The starting design is an antibody Fv that sits against ThiS, a bacterial sulfur carrier protein from Pseudomonadota, mainly through its CDR-H2, CDR-H3 and CDR-L3 loops.

Target sequence: MKIILNGVEKPLKAQTPITALLESEGFADKLVAVAVNGAFVPKSQHASALLKDGDQIEIVAPMQGG

Starting design: VH: QVQLQESGPGLVKPSETLSLTCTVSGGSISSGGYLWGWIRQPPGKGLEWIGSILTRRITFYNPSLKSRVTISVDTSKNQFSLKMNSMTAADTAVYYCARLRVRDSESPDPLLPAEFDYWGQGTLVTVSS VL: QSALTQPPSVSGAPGQRVAISCTGSSADPDVEYVIHWYQQLPRTAPKLLIYGNDKRPSGVPDRFSGSQSGTSASLVITGLQPEDEADYFCQSSDVLEGVSVFGTGTKVTVL

Backbone model:
Amino acid sequence: MKIILNGVEKPLKAQTPITALLESEGFADKLVAVAVNGAFVPKSQHASALLKDGDQIEIVAPMQGG
Amino acid sequence: QVQLQESGPGLVKPSETLSLTCTVSGGSISSGGYLWGWIRQPPGKGLEWIGSILTRRITFYNPSLKSRVTISVDTSKNQFSLKMNSMTAADTAVYYCARLRVRDSESPDPLLPAEFDYWGQGTLVTVSS
Amino acid sequence: QSALTQPPSVSGAPGQRVAISCTGSSADPDVEYVIHWYQQLPRTAPKLLIYGNDKRPSGVPDRFSGSQSGTSASLVITGLQPEDEADYFCQSSDVLEGVSVFGTGTKVTVL
Repeated sequence: MKIILNGVEKPLKAQTPITALLESEGFADKLVAVAVNGAFVPKSQHASALLKDGDQIEIVAPMQGG
Repeated sequence: QVQLQESGPGLVKPSETLSLTCTVSGGSISSGGYLWGWIRQPPGKGLEWIGSILTRRITFYNPSLKSRVTISVDTSKNQFSLKMNSMTAADTAVYYCARLRVRDSESPDPLLPAEFDYWGQGTLVTVSS
Repeated sequence: QSALTQPPSVSGAPGQRVAISCTGSSADPDVEYVIHWYQQLPRTAPKLLIYGNDKRPSGVPDRFSGSQSGTSASLVITGLQPEDEADYFCQSSDVLEGVSVFGTGTKVTVL
């Protein structure tokens, strides 16, 4: 299957959880916010949230406070 | 320094859509490390977080309201906005916009706390036929 | 329902100490939420009073202090003054969990 990660198309195995995507993209131990198809996904749900073909994913590192 | 000001109608008819705008001055809405949020307070009652927006792309909504709320940003006007559909008398409240400051985690556990450090003065929205 | 419960009111005479609790509904003893506190004077917008459980922004008097233990947090006002008569709200937040919830609010009355 294919997903769109931060506007870029990527191949991915079916039934891949968000945690696996974060690991493959180098975010495994980073503090990042994730949205799927415009909907925020809490960090506690990343392991159980399975990605689907054509999903549009935003991964954003939160900004450092001032 | 940073100032927030709500604008929009004070009276909305039942079933109609509320549209509010928050204008930010003394700072850029595009600056990193902040979210921009909406909070409401029915007269004589407590505060309820409606939602917040990060980086113009990720929105966070109170689950009890998310089906009827949209938050958006207009960076060219340094503004962010609230739309709330299907208004009822129960939605009568003072509506505040506020800035949410993101803090770095200081512990080994990954928490990203954020606090509302600047608030608008609030605008009363009455839902009445 | 709110996840953060506060007493509806507390009162004290000038110079006394009052404490306001903020209690989560979760049974998790390793609370991962960070608590902030806001003061709302009559007919005004809320103002940040304490952030990160126990930190005061510039301009907040040191008679205001916060603490957190387990599923509960506390705001303490020592040397209570007439201008401290206001509503006080706690708030839990974590950006990565999308948590932003206010407590039920406490009215402080100065006798």

Binder residues carry H: for the heavy chain or L: for the light, numbered sequentially along each, and target residues have no prefix. H:Ile58 lies against the strand residues Ala33, Ala35 and Val60 and shares the loop residue Phe40 with H:Phe60, while H:Arg57 forms a salt bridge with Glu58. H:Val102 meets Pro62, H:Leu112 covers Leu31 and Pro62, and H:Asp104 hydrogen-bonds to Gln64. L:Leu96 rests on Leu31, Val32 and Lys43, and L:Glu97 hydrogen-bonds to Ser44.

Every complex here is a model, and every outcome is computed rather than measured. Each step mutates the best design so far, the incumbent, and is compared with it.

Step 1. What do H:I58W and L:E97T do together?

Result: Predicted affinity decreases sharply. The variant has no reliable placement, so its contacts are unknown. Tryptophan may be too bulky for the patch that isoleucine covers, and the shorter threonine may not reach Ser44. Either mutation could be responsible.

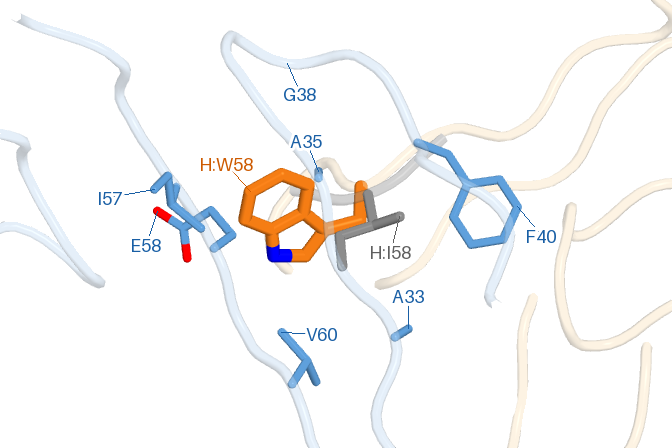
H:I58W overlaid on the earlier pose near Ala33, Ala35, Phe40 and Val60, with the old side chain gray, the new one orange and target residues blue. These views use one predicted model apiece and draw its polar contacts as dashes; the text follows the consensus of the predictions, so the two can differ.

Step 2. How does the design respond to H:D109N with L:V31A?

Result: Predicted affinity is essentially unchanged, and the incumbent stays. Neither position holds a steady target contact before or after, which may explain why losing a charge and trimming a side chain matter little. Elsewhere, H:Thr55 picks up Val60.

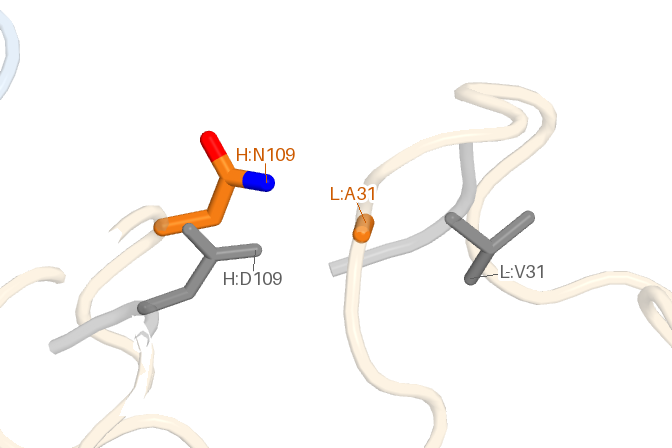
H:D109N and L:V31A, with no target residue near enough to draw.

Step 3. What follows from two new arginines, H:G33R and H:D104R?

Result: The calculation strongly disfavors the pair. In the incumbent, H:Gly33 grazes Met63 and H:Asp104 bonds to Gln64, but the variant cannot be placed with confidence. Long, positive side chains could crowd this target loop, especially where glycine leaves little room.

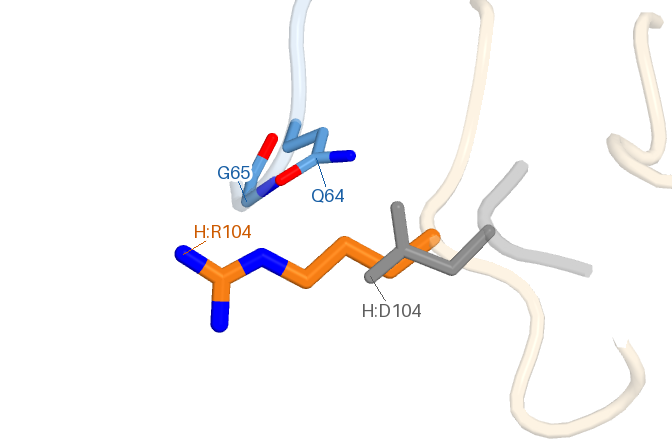
H:D104R beside Gln64 and Gly65.

Step 4. How do H:P110S and L:E97M fare?

Result: They bring a large decrease in predicted affinity, with no dependable pose. H:Pro110 only brushes Leu31 and Lys43, though its ring may stiffen CDR-H3. Methionine cannot reproduce glutamate's hydrogen bonds to the side chain and backbone of Ser44, so both mutations have plausible costs.

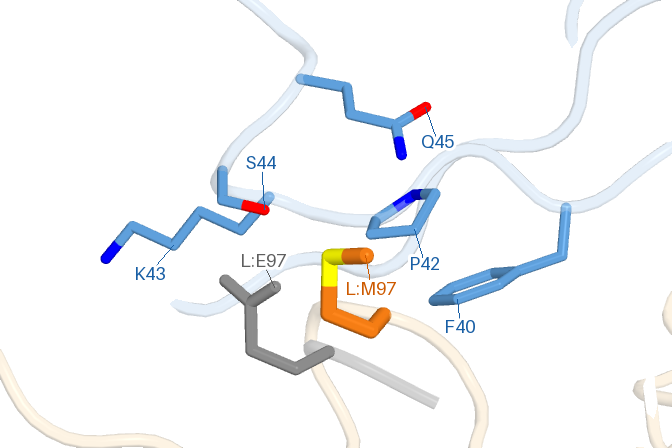
L:E97M overlaid on the earlier pose near Pro42, Lys43 and Ser44.

Step 5. What is the effect of H:I58L with H:D104N?

Result: The calculation has no real preference, and neither mutation is kept. Leucine retains Ala33, Ala35 and Val60 but lets go of Phe40. Asparagine gives up the Gln64 hydrogen bond and just skims Met63, while H:Arg57 adds packing against Glu58. Unless these effects cancel, the Gln64 bond seems dispensable.

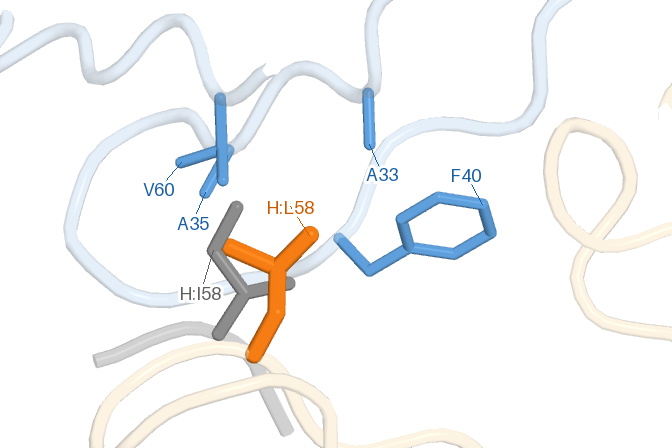
H:I58L among Ala33, Ala35, Phe40 and Val60.

Step 6. What happens with H:F60V and L:G98D?

Result: This variant is heavily disfavored by the calculation. Both original residues border Phe40, the phenylalanine firmly and the glycine faintly, and the new arrangement is uncertain. Valine offers less nonpolar surface, while aspartate may bring an unwelcome charge beside the target's ring.

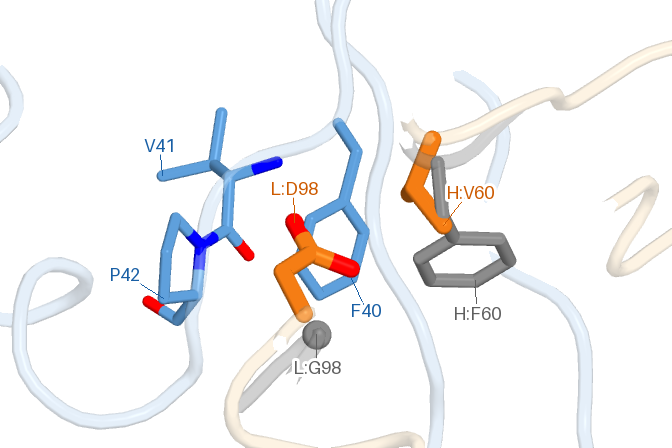
H:F60V and L:G98D overlaid on the earlier pose near Phe40, Val41 and Pro42.

Step 7. What does H:V102I do alone?

Result: Predicted affinity holds about level, so valine remains. Longer by one carbon, isoleucine keeps Pro62 and also reaches Met63. An added contact does not necessarily make a better design.

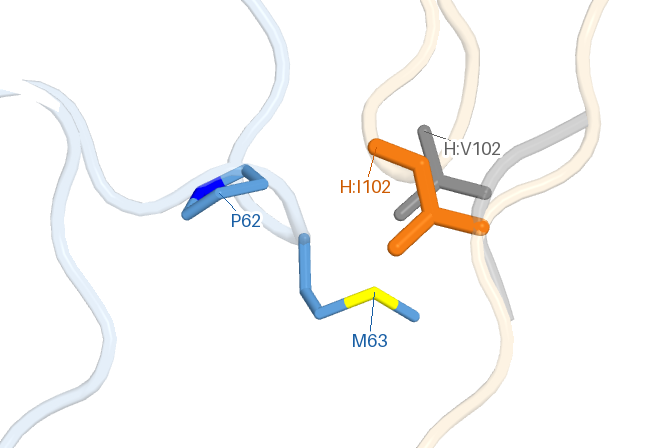
H:V102I beside Pro62 and Met63.

Step 8. How does H:F60L combine with L:G98M?

Result: Predicted affinity falls steeply. No trustworthy pose shows what becomes of the contacts with Phe40. Both replacements are nonpolar, so charge alone cannot explain both this step and step 6. The design may need the aromatic ring, the small and flexible glycine, or both.

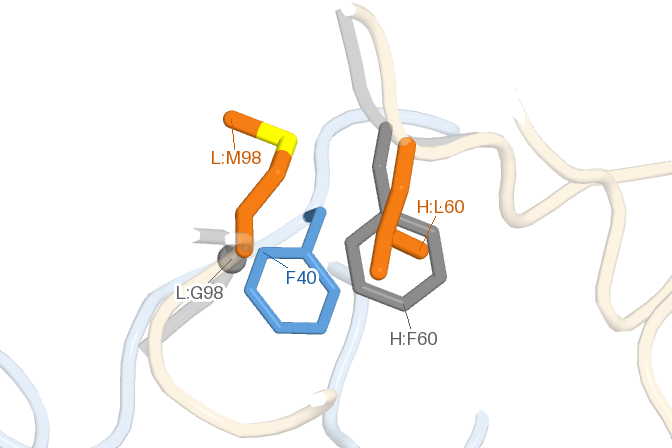
H:F60L and L:G98M around Phe40.

Step 9. Where do H:R101W and L:G98D lead?

Result: The calculation disfavors them by a wide margin. Tryptophan reaches Gly66, where arginine has no steady partner, and H:Pro110 gains a backbone hydrogen bond to Lys43. However, aspartate loses glycine's light touch on Phe40, and H:Ile58 loses Ala33. With H:Phe60 intact this time, suspicion shifts toward replacing L:Gly98.

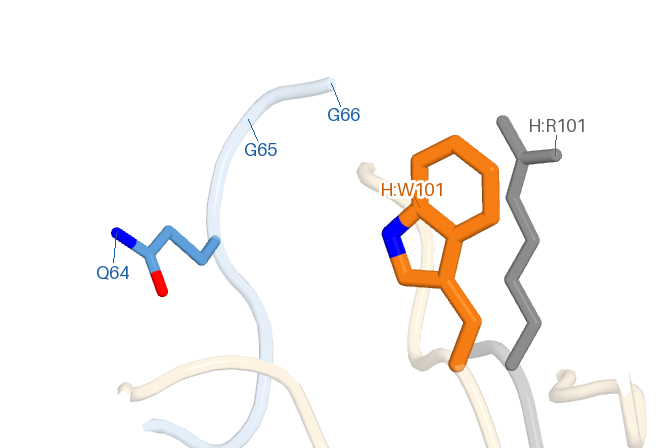
H:R101W near Gln64, Gly65 and Gly66.

Step 10. What comes of H:F60A with L:L96Y?

Result: Predicted affinity decreases greatly, and the model finds no convincing pose. Alanine removes most of the side chain that meets Phe40. Tyrosine may not fit where leucine nestles against Leu31, Val32 and Lys43, and could disturb the backbone hydrogen bond to Lys43.

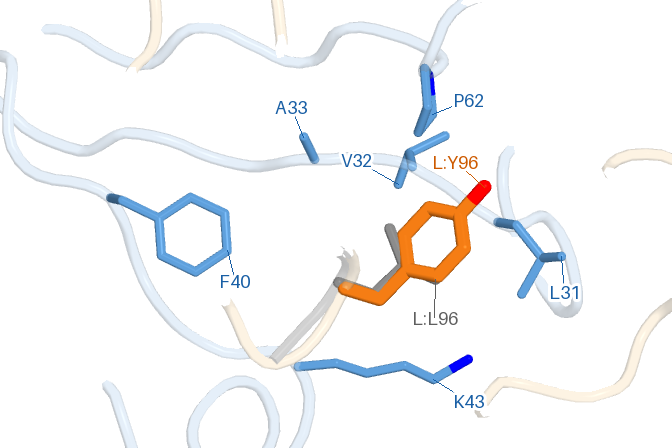
L:L96Y near Leu31, Val32, Phe40 and Lys43.

Step 11. How are H:R57S and H:F60E received?

Result: The pair is strongly disfavored by the calculation, and its placement is unresolved. Serine cannot form arginine's salt bridge with Glu58, and glutamate is a poor chemical match for Phe40. Together they also make CDR-H2 more negative near an acidic target residue.

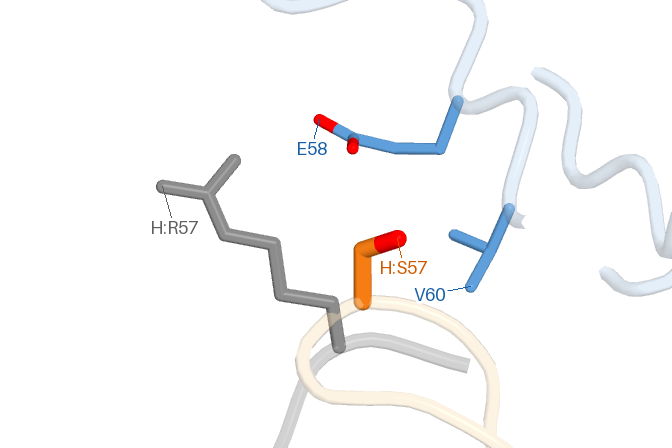
H:R57S overlaid on the earlier pose near Glu58 and Val60.

Step 12. What does H:D104I do alone?

Result: Predicted affinity increases, and this variant becomes the incumbent. Isoleucine trades the Gln64 hydrogen bond for packing against Leu31 and Met63, and L:Val95 gains contact with Pro62. Covering nonpolar side chains probably repays more than a polar bond that competes with water. This fits step 5, where asparagine drops the bond without gaining that packing and little changes.

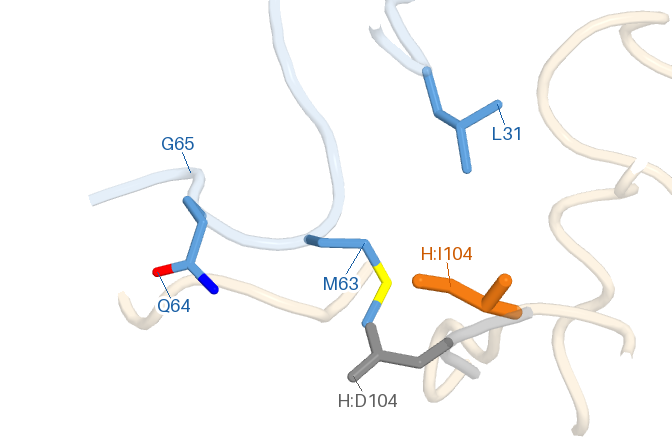
H:D104I with Leu31, Met63, Gln64 and Gly65.

Step 13. What happens when H:R56G accompanies H:F60I?

Result: The calculation favors the pair, and both are carried forward. Heavy position 56 has no steady target contact either way, isoleucine maintains the contact with Phe40, and H:Ile58 gains Glu58. Glycine may let CDR-H2 settle differently, but the credit cannot be divided. An aromatic ring is evidently not required at heavy position 60, so the earlier losses there may owe much to the accompanying mutations.

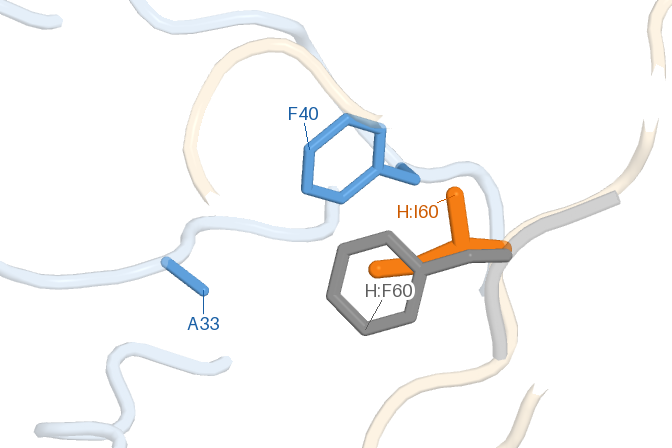
H:F60I beside Ala33 and Phe40.

Step 14. How does the incumbent take H:G32M and H:I58Y?

Result: There is a steep drop in predicted affinity, and no reliable pose emerges. H:Gly32 lies just within reach of Pro62, Gln64 and Gly65, while H:Ile58 now spans Ala33, Val34, Ala35, Phe40, Glu58 and Val60. Either enlargement could cause crowding, with tyrosine recalling the tryptophan of step 1.

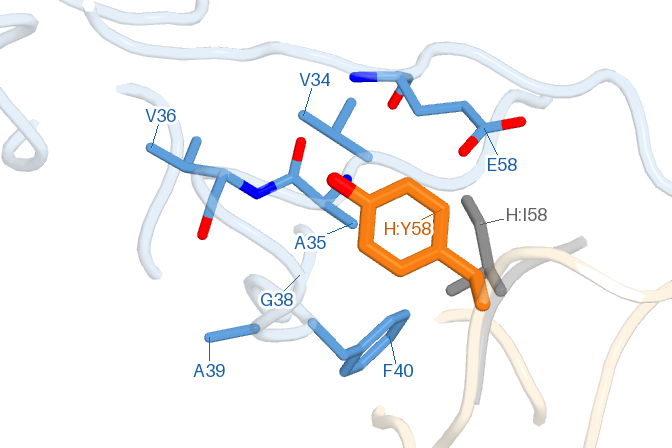
H:I58Y overlaid on the earlier pose near Val34, Ala35, Phe40 and Glu58.

Step 15. What about H:G33I with H:I58V?

Result: The calculation strongly prefers the incumbent. By now H:Gly33 shares a backbone hydrogen bond with Pro62, which isoleucine loses, merely grazing Pro62 and Met63. The smaller valine keeps only Ala35 and Val60. H:Arg57 also loses Val60 and L:Leu96 loses Ala33, suggesting a wider loosening.

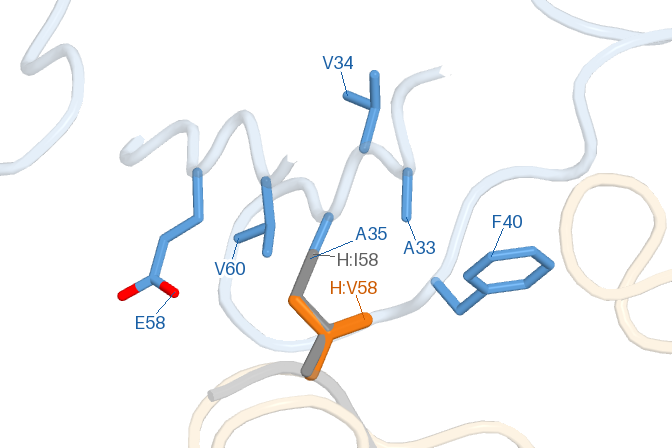
H:I58V near Ala33, Ala35, Phe40 and Val60.

Step 16. What do H:L112I and L:G98S change?

Result: Predicted affinity decreases sharply, and the binder adopts a different pose. Leucine's contacts with Leu31 and Pro62 disappear, as does glycine's slight touch on Phe40, and neither replacement finds a steady partner. Isoleucine branches closer to the backbone and may fit poorly, or even serine may be too much at light position 98.

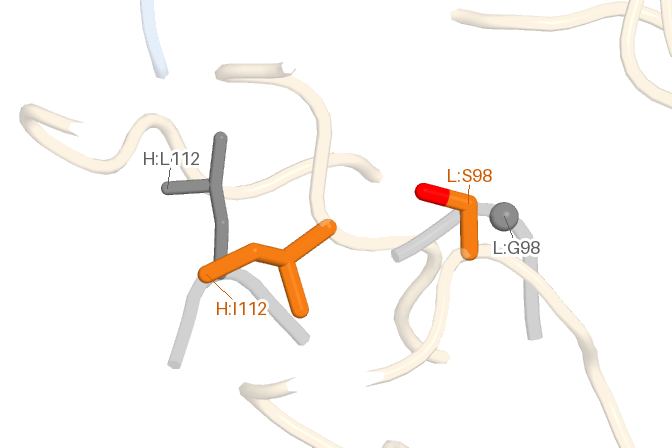
H:L112I and L:G98S, with the old binder overlaid on the new pose and no target residue near enough to draw.

Step 17. How does H:V102I fare alongside H:L111Y?

Result: The variant is favored by the calculation and becomes the incumbent. Valine at this stage touches Pro62 and Met63, whereas isoleucine keeps only Met63. Tyrosine brushes Leu31, where leucine has no steady contact, and H:Ile58 loses Glu58. These contacts do not explain the gain. The neutral step 7 points toward tyrosine, but it involves a different incumbent.

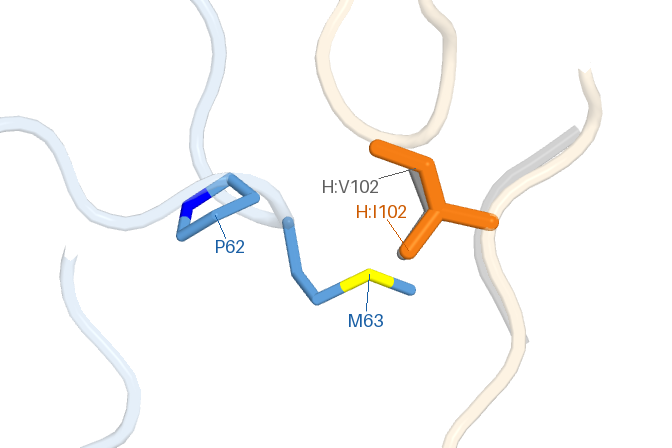
H:V102I next to Pro62 and Met63.

This last incumbent is the best design overall, carrying H:R56G, H:F60I, H:V102I, H:D104I and H:L111Y. Its predicted affinity is far above that of the start, and its interface is modeled with confidence.

Final design: VH: QVQLQESGPGLVKPSETLSLTCTVSGGSISSGGYLWGWIRQPPGKGLEWIGSILTGRITIYNPSLKSRVTISVDTSKNQFSLKMNSMTAADTAVYYCARLRIRISESPDPYLPAEFDYWGQGTLVTVSS VL: QSALTQPPSVSGAPGQRVAISCTGSSADPDVEYVIHWYQQLPRTAPKLLIYGNDKRPSGVPDRFSGSQSGTSASLVITGLQPEDEADYFCQSSDVLEGVSVFGTGTKVTVL

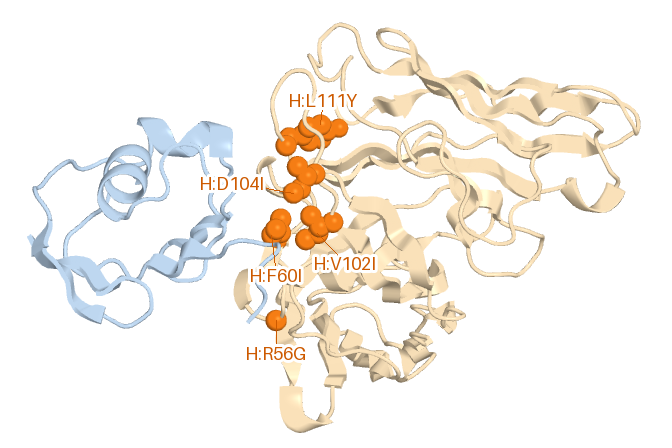
The whole final complex, with the target pale blue, the binder pale orange and side chains that differ from the start as orange spheres.

Against ThiS, the predictions favor medium-sized aliphatic side chains on two nonpolar patches. On the first, H:Ile58 covers Ala33 through Ala35, Phe40 and Val60, with leucine apparently tolerated, and H:Ile60 joins it at Phe40. On the second, H:Leu54, H:Ile102, H:Pro110, H:Leu112 and L:Leu96 gather around Leu31, Pro62 and Met63. Isoleucine at heavy position 104 is the only gain traced to a single mutation, although its contacts are not among the steady ones in the final model.

The favored designs also keep polar partners, H:Arg57 for Glu58 and L:Glu97 for Ser44. In the final model, backbone hydrogen bonds join H:Ser30 to Gly66, H:Gly33 to Pro62 and L:Leu96 to Lys43.

The warnings are less certain, because each comes from paired mutations. The predictions argue against large aromatics at heavy position 58 or light position 96, valine at heavy position 58, alanine or glutamate at heavy position 60, and replacing H:Leu112 or either polar partner. They also favor leaving glycine at heavy positions 32 and 33 and, most consistently, at light position 98.